The binding site on this target, a DUF5071 domain-containing protein from Planctomycetia, posed a problem of mixed chemistry. Aromatic and aliphatic side chains lay among charged and polar groups, many on loops, so a binder had to cover the former while finding partners for the latter. All structures and binding effects described here were computed, and no binder was made or assayed.

Target sequence: MTIDDDLIIRSKFDCEKVDRLIQRGYPAVAAHIPNMFQWLQDMNWPVAKKLAPFLLSIGEPICPEIRRVFDGDDPIWKYWVIVVLLTQLPPELVQPFRPDLERLATSPTPAEQAELLDEAAADLLDQLDSAPN

Starting binder sequence: MEEIKKLIREFIAELERKRDEYARAGDALMARKIQSYIEALEELLGEGSEEILKNFEYVLKNAINNHKPLKPIAEAYLARFRKLKEEEQ

Predicted complex (target, then binder):
């Protein structure tokens, strides 16, 4: 699928465009997933609040973008991906991120600790360990 | 309406000073958080009157509720904003 310029989100407040993305749906908007993930860097804004549930509804196809976030060095972005996506995805989709979560929980950098990544990762690991199979 | 846009621009200037203060102190993550508010306010200045009124209040409440270093500044601007809204009604 290709990028549709009319569906590129450029404003924190343009929820009408988010609604059009959602209406078009997956797989038609597959090429837009990276742009949608950029907005998760700050969940305080209205477009991000609408995008997170939509990304969850897509499921496994968003996991490559989650991997890209975890391979980067943005602790704020990682925090939000943990708390709004990984906590709600099926546990089998979260298991590949367990090594990243374990490192965050036990060996955070000062920046990661300041952004509460160690706590968020530890809570998610507890959630995974408590989930029924 | 021009009074409210002037208020938004004043708030941007205060946030720019605060962002630079944190950047000089080595707190790049707090500076980035403040930059996100600056960007939201700049986007807002390009919107219509109804959106400006609604979304400026959203930004101010968001800052008050989520970032202690921004709370006193954002509270002052929220009070000034509400007073200007009353004068325009």
């Amino acid at each position: 699928m290709t990028i549709d310029d009319d569906l590129i989100i450029r404003s924190k407040f343009d929820c009408e465009k988010v609604d059009r993305l959602i209406q078009r749906g997956y797989p038609a908007v597959a090429a837009h997933i990276p742009n949608m993930f950029q907005w998760l860097q700050d969940m305080n804004w209205p477009v991000a609040k609408k995008l997170a549930p939509f990304l969850l509804s897509i499921g496994e196809p968003i996991c490559p973008e989650i991997r890209r976030v975890f391979d980067g060095d943005d602790p704020i972005w990682k925090y939000w991906v943990i708390v709004v996506l990984l906590t709600q995805l099926p546990p089998e989709l979260v298991q590949p991120f367990r090594p990243d979560l374990e490192r965050l929980a036990t060996s955070p950098t000062p920046a990661e600790q300041a952004e509460l990544l160690d706590e968020a990762a530890a809570d998610l690991l507890d959630q995974l360990d408590s989930a029924p199979n | 309406m021009e009074e409210i846009k002037k208020l938004i621009r004043e708030f941007i200037a205060e946030l720019e000073r605060k962002r630079d203060e944190y950047a000089r102190a080595g707190d790049a993550l707090m500076a980035r958080k403040i930059q996100s508010y600056i960007e939201a306010l700049e986007e807002l200045l390009g919107e219509g009157s109804e959106e400006i009124l609604k979304n400026f209040e959203y930004v101010l409440k968001n800052a008050i509720n989520n970032h202690k270093p921004l709370k006193p500044i954002a509270e002052a601007y929220l009070a000034r904003f509400r007073k200007l809204k009353e004068e325009e009604q």

The 89-residue minibinder was modelled with its second helix running along the site, from the target's Ile76 and Glu115 past Trp45 to Lys12 and Phe13. Its third helix met the target's Phe13, Asn44 and Pro46. All mutations were in the binder, and each variant was built on and compared with the reference, the best design up to that point.

## Variant 1

Bearing Leu29Met, Asn62Asp and His67Phe, the binder was predicted to bind less strongly. Leu29, on helix 2, had rested against the target's Pro75, Ile76, Ala111 and Glu115. Asn62, on helix 3, had hydrogen-bonded to the backbone of target Asn44, which the loop residue His67 only grazed. No reliable binding mode emerged, so the new contacts were unknown. A more flexible methionine or a new charge at position 62 may have been responsible.

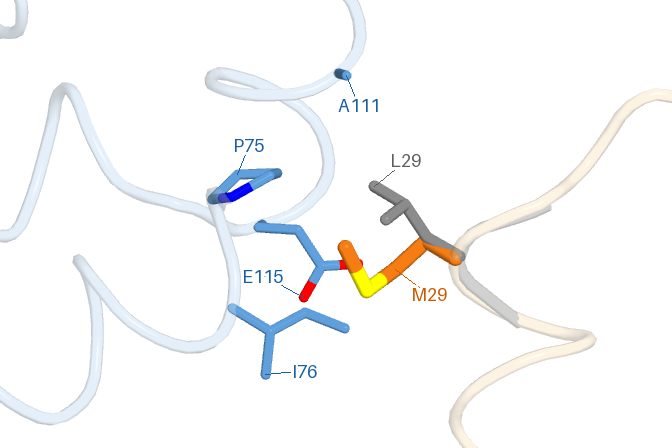
Leu29Met overlaid on the reference pose near target Pro75, Ile76, Ala111 and Glu115, with the old side chain gray, the new one orange and target residues blue. The close-ups each come from a single predicted structure, whose polar contacts are dashed; the discussion ignores those that don't recur across predictions.

## Variant 2

The Lys33Arg/Glu43Asp variant probably bound worse, according to the model, which could not place it with confidence. On helix 2, Lys33 had lain against target Ile76 and paired with Glu115, while Glu43 had engaged both the charge and the backbone of target Lys12. Both mutations preserved charge, suggesting that reach or shape mattered at one or both positions.

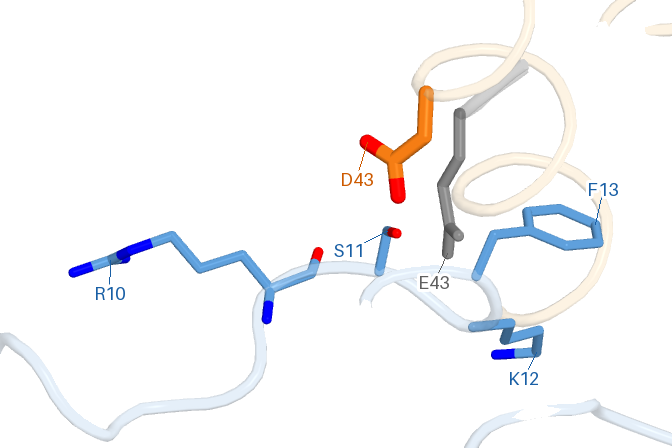
Glu43Asp beside target Ser11, Lys12 and Phe13.

## Variant 3

With Glu47Leu and Arg82Glu introduced, the reference was predicted to be far outperformed. The loop residue Glu47 had only brushed target Ser11 and Phe13, and Arg82, on helix 4, had made no lasting contact. Neither replacement touched the target consistently. Binder Glu43, however, gained a hydrogen bond to target Ser11 and packing against Ser11 and Phe13, while losing its salt bridge to Lys12. Binder Leu29 lost contact with target Ala111.

Removing a nearby negative charge may have let Glu43 settle against the target loop, but the contacts did not establish the cause or separate the two mutations. Both were carried forward in the new reference.

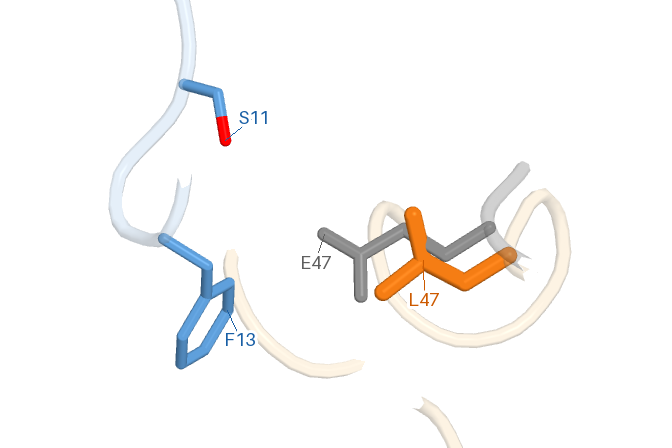
Glu47Leu with target Ser11 and Phe13.

## Variant 4

For Glu43Tyr with Asn62Leu, the predicted interface was much poorer than that of the reference, and the pose was uncertain. Glu43 had hydrogen-bonded to target Ser11 and the Lys12 backbone, an arrangement that a bulky phenol would be unlikely to reproduce. Leucine also removed the amide with which Asn62 had engaged target Asn44, so the loss could not be assigned to either mutation.

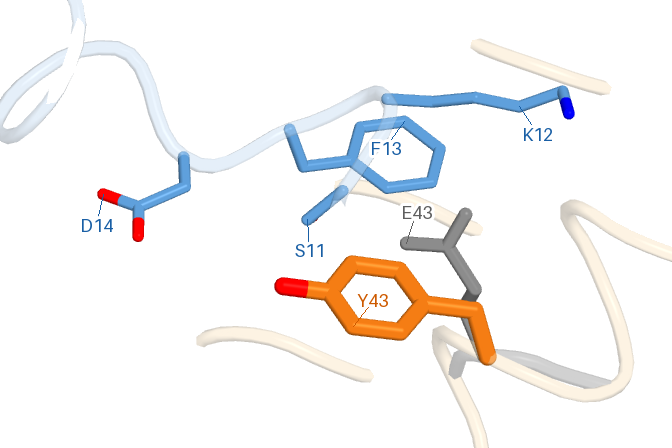
Glu43Tyr overlaid on the reference pose near target Ser11, Lys12, Phe13 and Asp14.

## Variant 5

Carrying Arg32Ser, Tyr58Trp and Asn62Asp, the binder was expected to bind far less strongly. Arg32, on helix 2, had formed a salt bridge with target Asp74 and leaned on Ile76, both presumably beyond the reach of serine. Tyr58, on helix 3, had packed against target Trp45 and Pro46 and, like Asn62, hydrogen-bonded to the Asn44 backbone. Tryptophan lacks the tyrosine hydroxyl and aspartate cannot normally donate a hydrogen bond. No dependable pose was obtained.

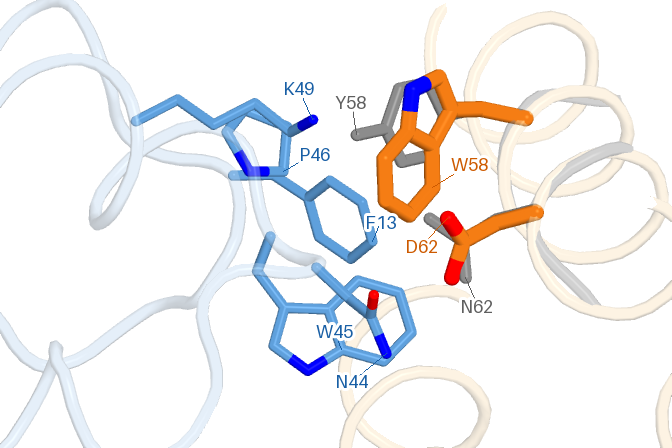
Tyr58Trp and Asn62Asp overlaid on the reference pose near target Asn44, Trp45 and Pro46.

## Variant 6

The Ala40Trp/His67Ser variant was modelled as a much weaker binder, with no well-defined placement. Ala40, on helix 2, had fitted against target Lys12, Phe13 and Trp45. An indole probably needed more room than these neighbours allowed. Because His67 had scarcely reached target Asn44, crowding at position 40 was the likelier explanation.

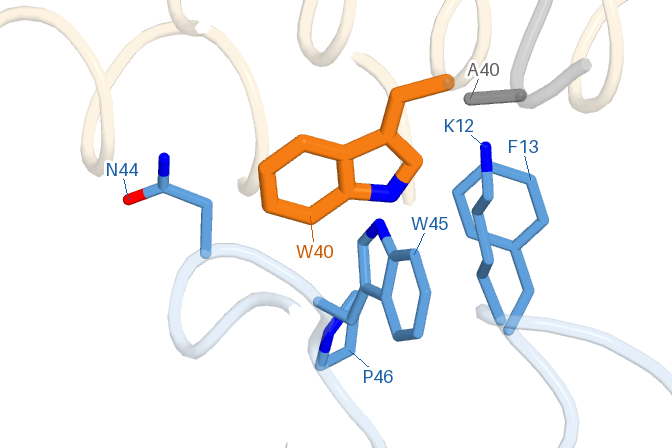
Ala40Trp among target Lys12, Phe13 and Trp45.

## Variant 7

Once Glu43Asp and Leu44Phe were made, the reference remained by far the better predicted binder. Aspartate, one methylene shorter than glutamate, may have fallen short of target Ser11 and the Lys12 backbone. Binder Leu44, also on helix 2, had packed against target Phe13, where a rigid ring may have fitted less well. The variant's pose was too uncertain to test either idea.

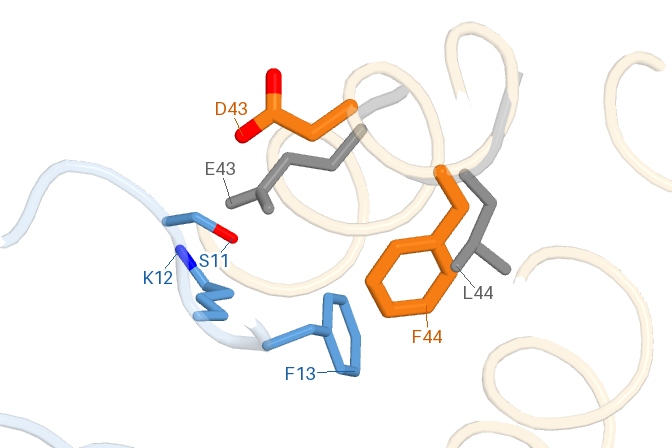
Glu43Asp and Leu44Phe overlaid on the reference pose near target Ser11, Lys12 and Phe13.

## Variant 8

The interface computed for Arg32Lys with Ser36Ala was much worse than the reference's and had no settled geometry. Ser36, on helix 2, had hydrogen-bonded to target Asp42 and Trp45, which an alanine side chain cannot do. Lysine kept the charge facing target Asp74 but lacked arginine's flat, multi-donor guanidinium. Two modest changes thus appeared enough to disrupt the polar contacts.

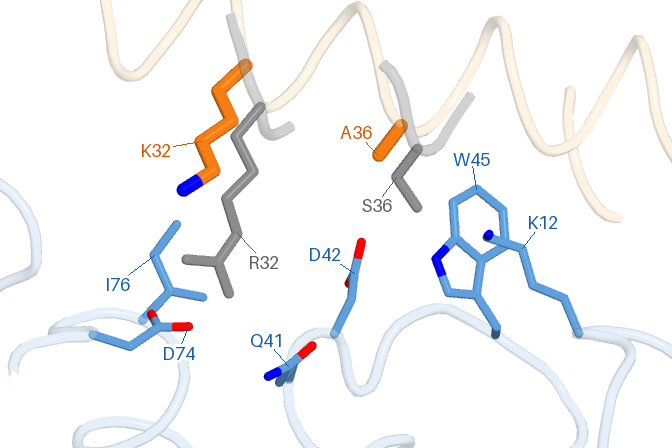
Ser36Ala and Arg32Lys with target Asp42, Trp45, Asp74 and Ile76.

## Variant 9

With Ser36Met and Asn66Leu, the binder was predicted to bind far less strongly and could not be positioned reliably. Methionine removed the hydroxyl serving target Asp42 and Trp45 and added bulk where a small residue had fitted. Asn66, on helix 3, had made only marginal contact with target Asn44, so position 36 seemed the more probable cause.

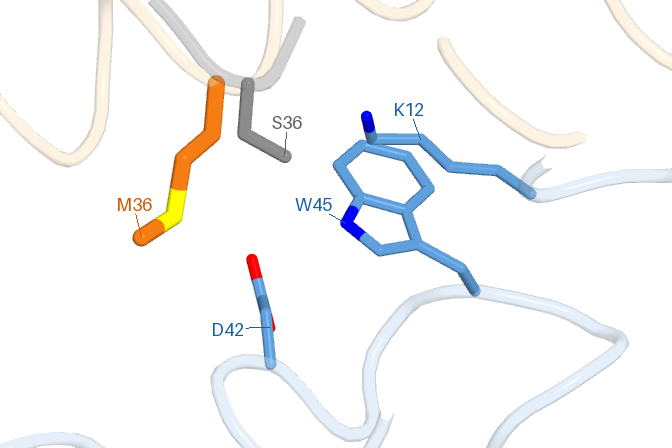
Ser36Met beside target Lys12, Asp42 and Trp45.

## Variant 10

The Ser36Met/Ala40Lys variant probably bound much worse, and the calculation gave no convincing pose. Two small residues, one turn apart and both touching target Trp45, became long ones. Besides the loss of the serine hydroxyl, the added volume may have held helix 2 off the surface, and the new lysine may have been repelled by target Lys12.

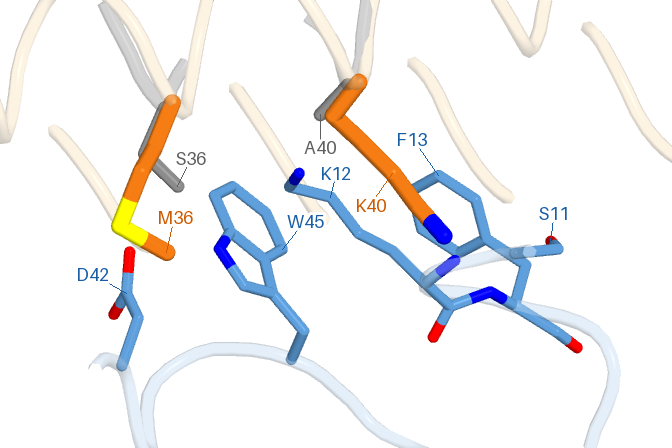
Ala40Lys and Ser36Met overlaid on the reference pose near target Lys12, Phe13, Asp42 and Trp45.

## Variant 11

When Ala40Lys, Val59Glu and Asn66Leu were combined, the reference kept a large predicted advantage. Ala40 and Val59, the latter on helix 3, had both offered nonpolar surface to target Phe13, whereas Asn66 had been peripheral. Burying charges against that ring would probably be costly, although the complex was too poorly defined to show where they lay.

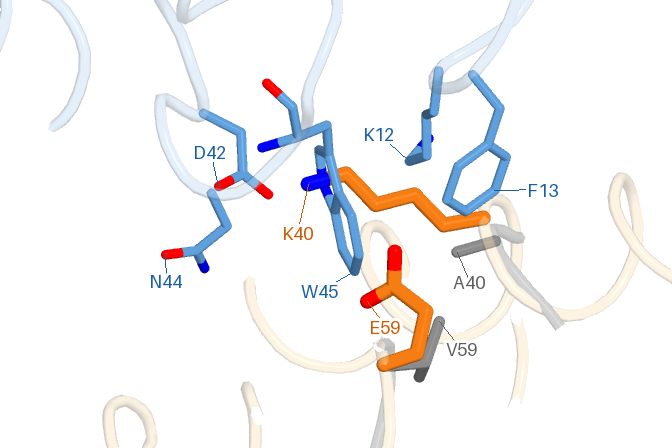
Ala40Lys and Val59Glu overlaid on the reference pose near target Lys12, Phe13 and Trp45.

## Variant 12

For Lys33Ser, Glu43Asp and Asn55Pro, the modelled interface was far inferior, with no trustworthy pose. Serine could not replace the salt bridge from Lys33 to target Glu115, and aspartate again shortened the side chain facing target Ser11. Asn55 had touched target Phe13 from helix 3, which proline may have distorted. Any of the three could have contributed.

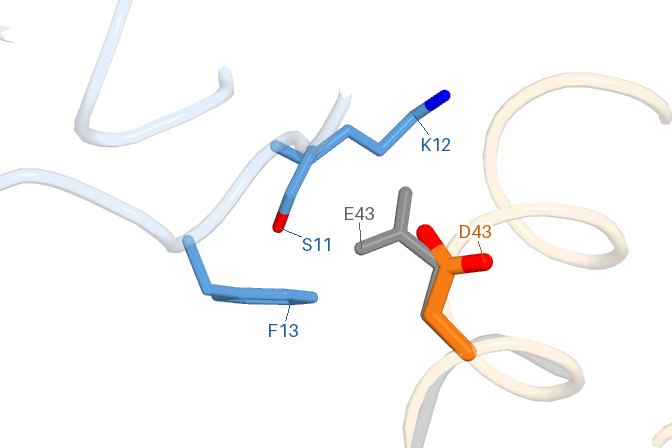
Glu43Asp overlaid on the reference pose near target Ser11, Lys12 and Phe13.

## Variant 13

Bearing Arg32Lys, Tyr37Thr and Ala40Ser, the binder was expected to bind much more weakly, and its placement was unresolved. Tyr37, on helix 2, had packed against target Trp45, and threonine offered far less surface. Serine added polarity beside the target's aromatic rings, while lysine altered the partner of target Asp74. Poorer coverage of Trp45 was one plausible cause.

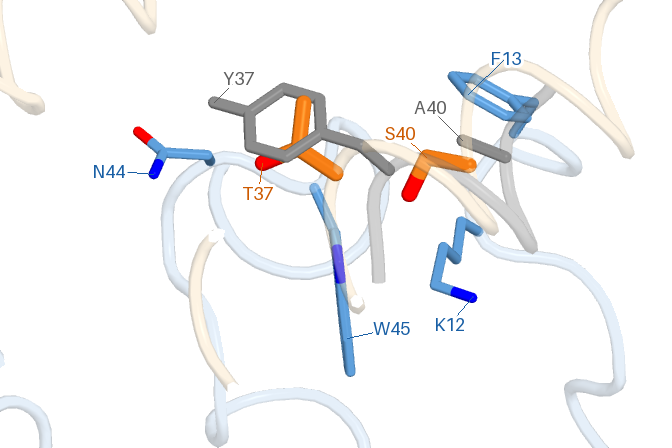
Ala40Ser and Tyr37Thr with target Lys12, Phe13 and Trp45.

## Variant 14

The Leu29Tyr/Ala40Tyr variant was predicted to bind far worse and adopted no clear pose. Leu29 had fitted against target Pro75, Ile76 and Glu115, and Ala40 against target Lys12, Phe13 and Trp45. Large rings at these separate points of helix 2 may have prevented it from lying close to the target.

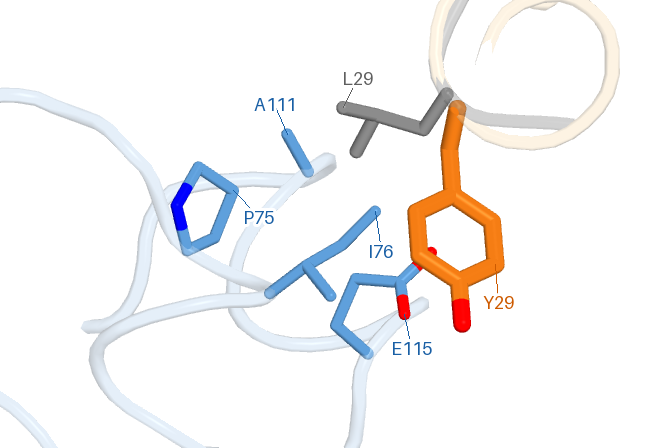
Leu29Tyr overlaid on the reference pose near target Pro75, Ile76, Ala111 and Glu115.

## Variant 15

With Glu39Ala and His67Tyr in place, the reference was again computed to be much the better binder. Glu39, on helix 2, had supplied the remaining salt bridge to target Lys12, and alanine may have left that charge unpaired. His67 had hardly met target Asn44, but without a credible pose, an effect of the larger tyrosine could not be excluded.

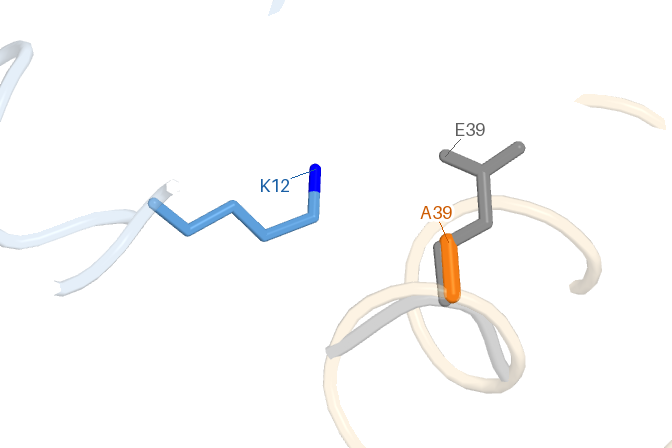
Glu39Ala beside target Lys12.

## Variant 16

For Asp27Asn, Asn62Thr and His67Leu, the predicted interface was better than that of the reference. Thr62 still packed against target Asn44 but lacked the hydrogen bond to its backbone, while binder Asn66, one turn along helix 3, gained a hydrogen bond to Asn44. The loop residues Asn27 and Leu67 made no persistent target contact.

The backbone bond from position 62 was therefore apparently dispensable, and its loss alone was unlikely to explain the earlier aspartate and leucine variants. The shorter threonine may have let Asn66 approach, but no mutation could be credited individually. All three were retained.

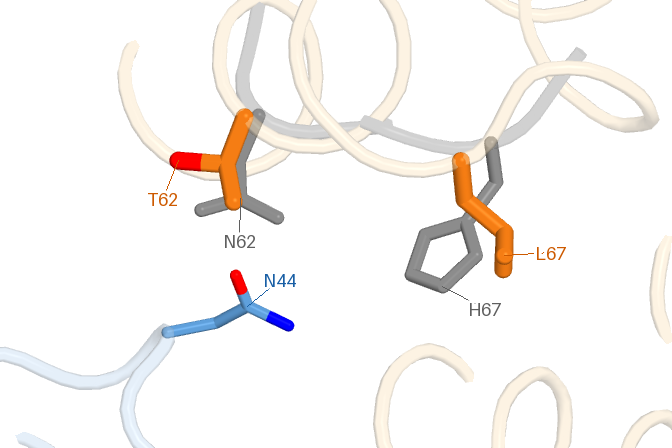
Asn62Thr and His67Leu with target Asn44.

## Final design and site preferences

Variant 16 was the best design overall, combining Asp27Asn, Glu47Leu, Asn62Thr, His67Leu and Arg82Glu. It was predicted to bind far better than the starting binder, with a confidently modelled interface.

Final binder sequence: MEEIKKLIREFIAELERKRDEYARAGNALMARKIQSYIEALEELLGLGSEEILKNFEYVLKTAINNLKPLKPIAEAYLARFEKLKEEEQ

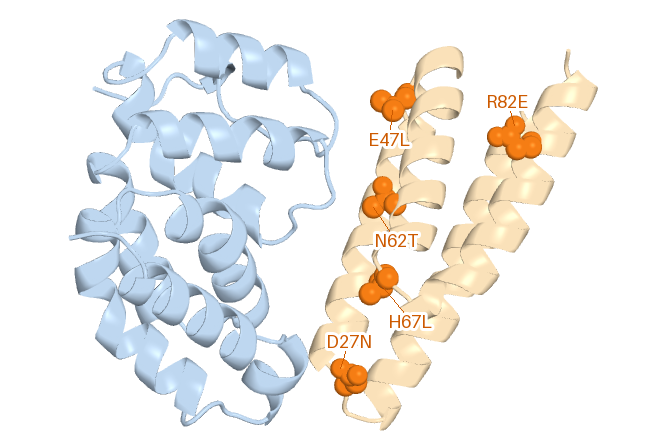
The final complex, with the target pale blue, the binder pale orange and side chains that differ from the start shown as orange spheres.

Because mutations were always combined, preferences at single positions remained inferences. On binder helix 2, the predictions favored a small nonpolar Ala40 against target Lys12, Phe13 and Trp45, a small hydroxyl-bearing Ser36 for target Asp42 and Trp45, and a full-length Glu43 for target Ser11 and the Lys12 backbone. They also favored keeping binder Arg32, Lys33 and Glu39 opposite target Asp74, Glu115 and Lys12, respectively.

The favored packing placed binder Leu29 on target Pro75 and Ile76, binder Tyr37 and Tyr58 on target Trp45, and binder Leu44, Asn55 and Val59 on target Phe13. Target Asn44 was served by hydrogen bonds from binder Tyr58 and Asn66, with the compact Thr62 alongside.

The predictions argued against bulk or polarity at binder position 40, loss of the hydroxyl at 36, a shorter or aromatic residue at 43, and removal of the final design's salt bridges. They favored leaving the central contacts intact and varying residues at or beyond the edge of the interface.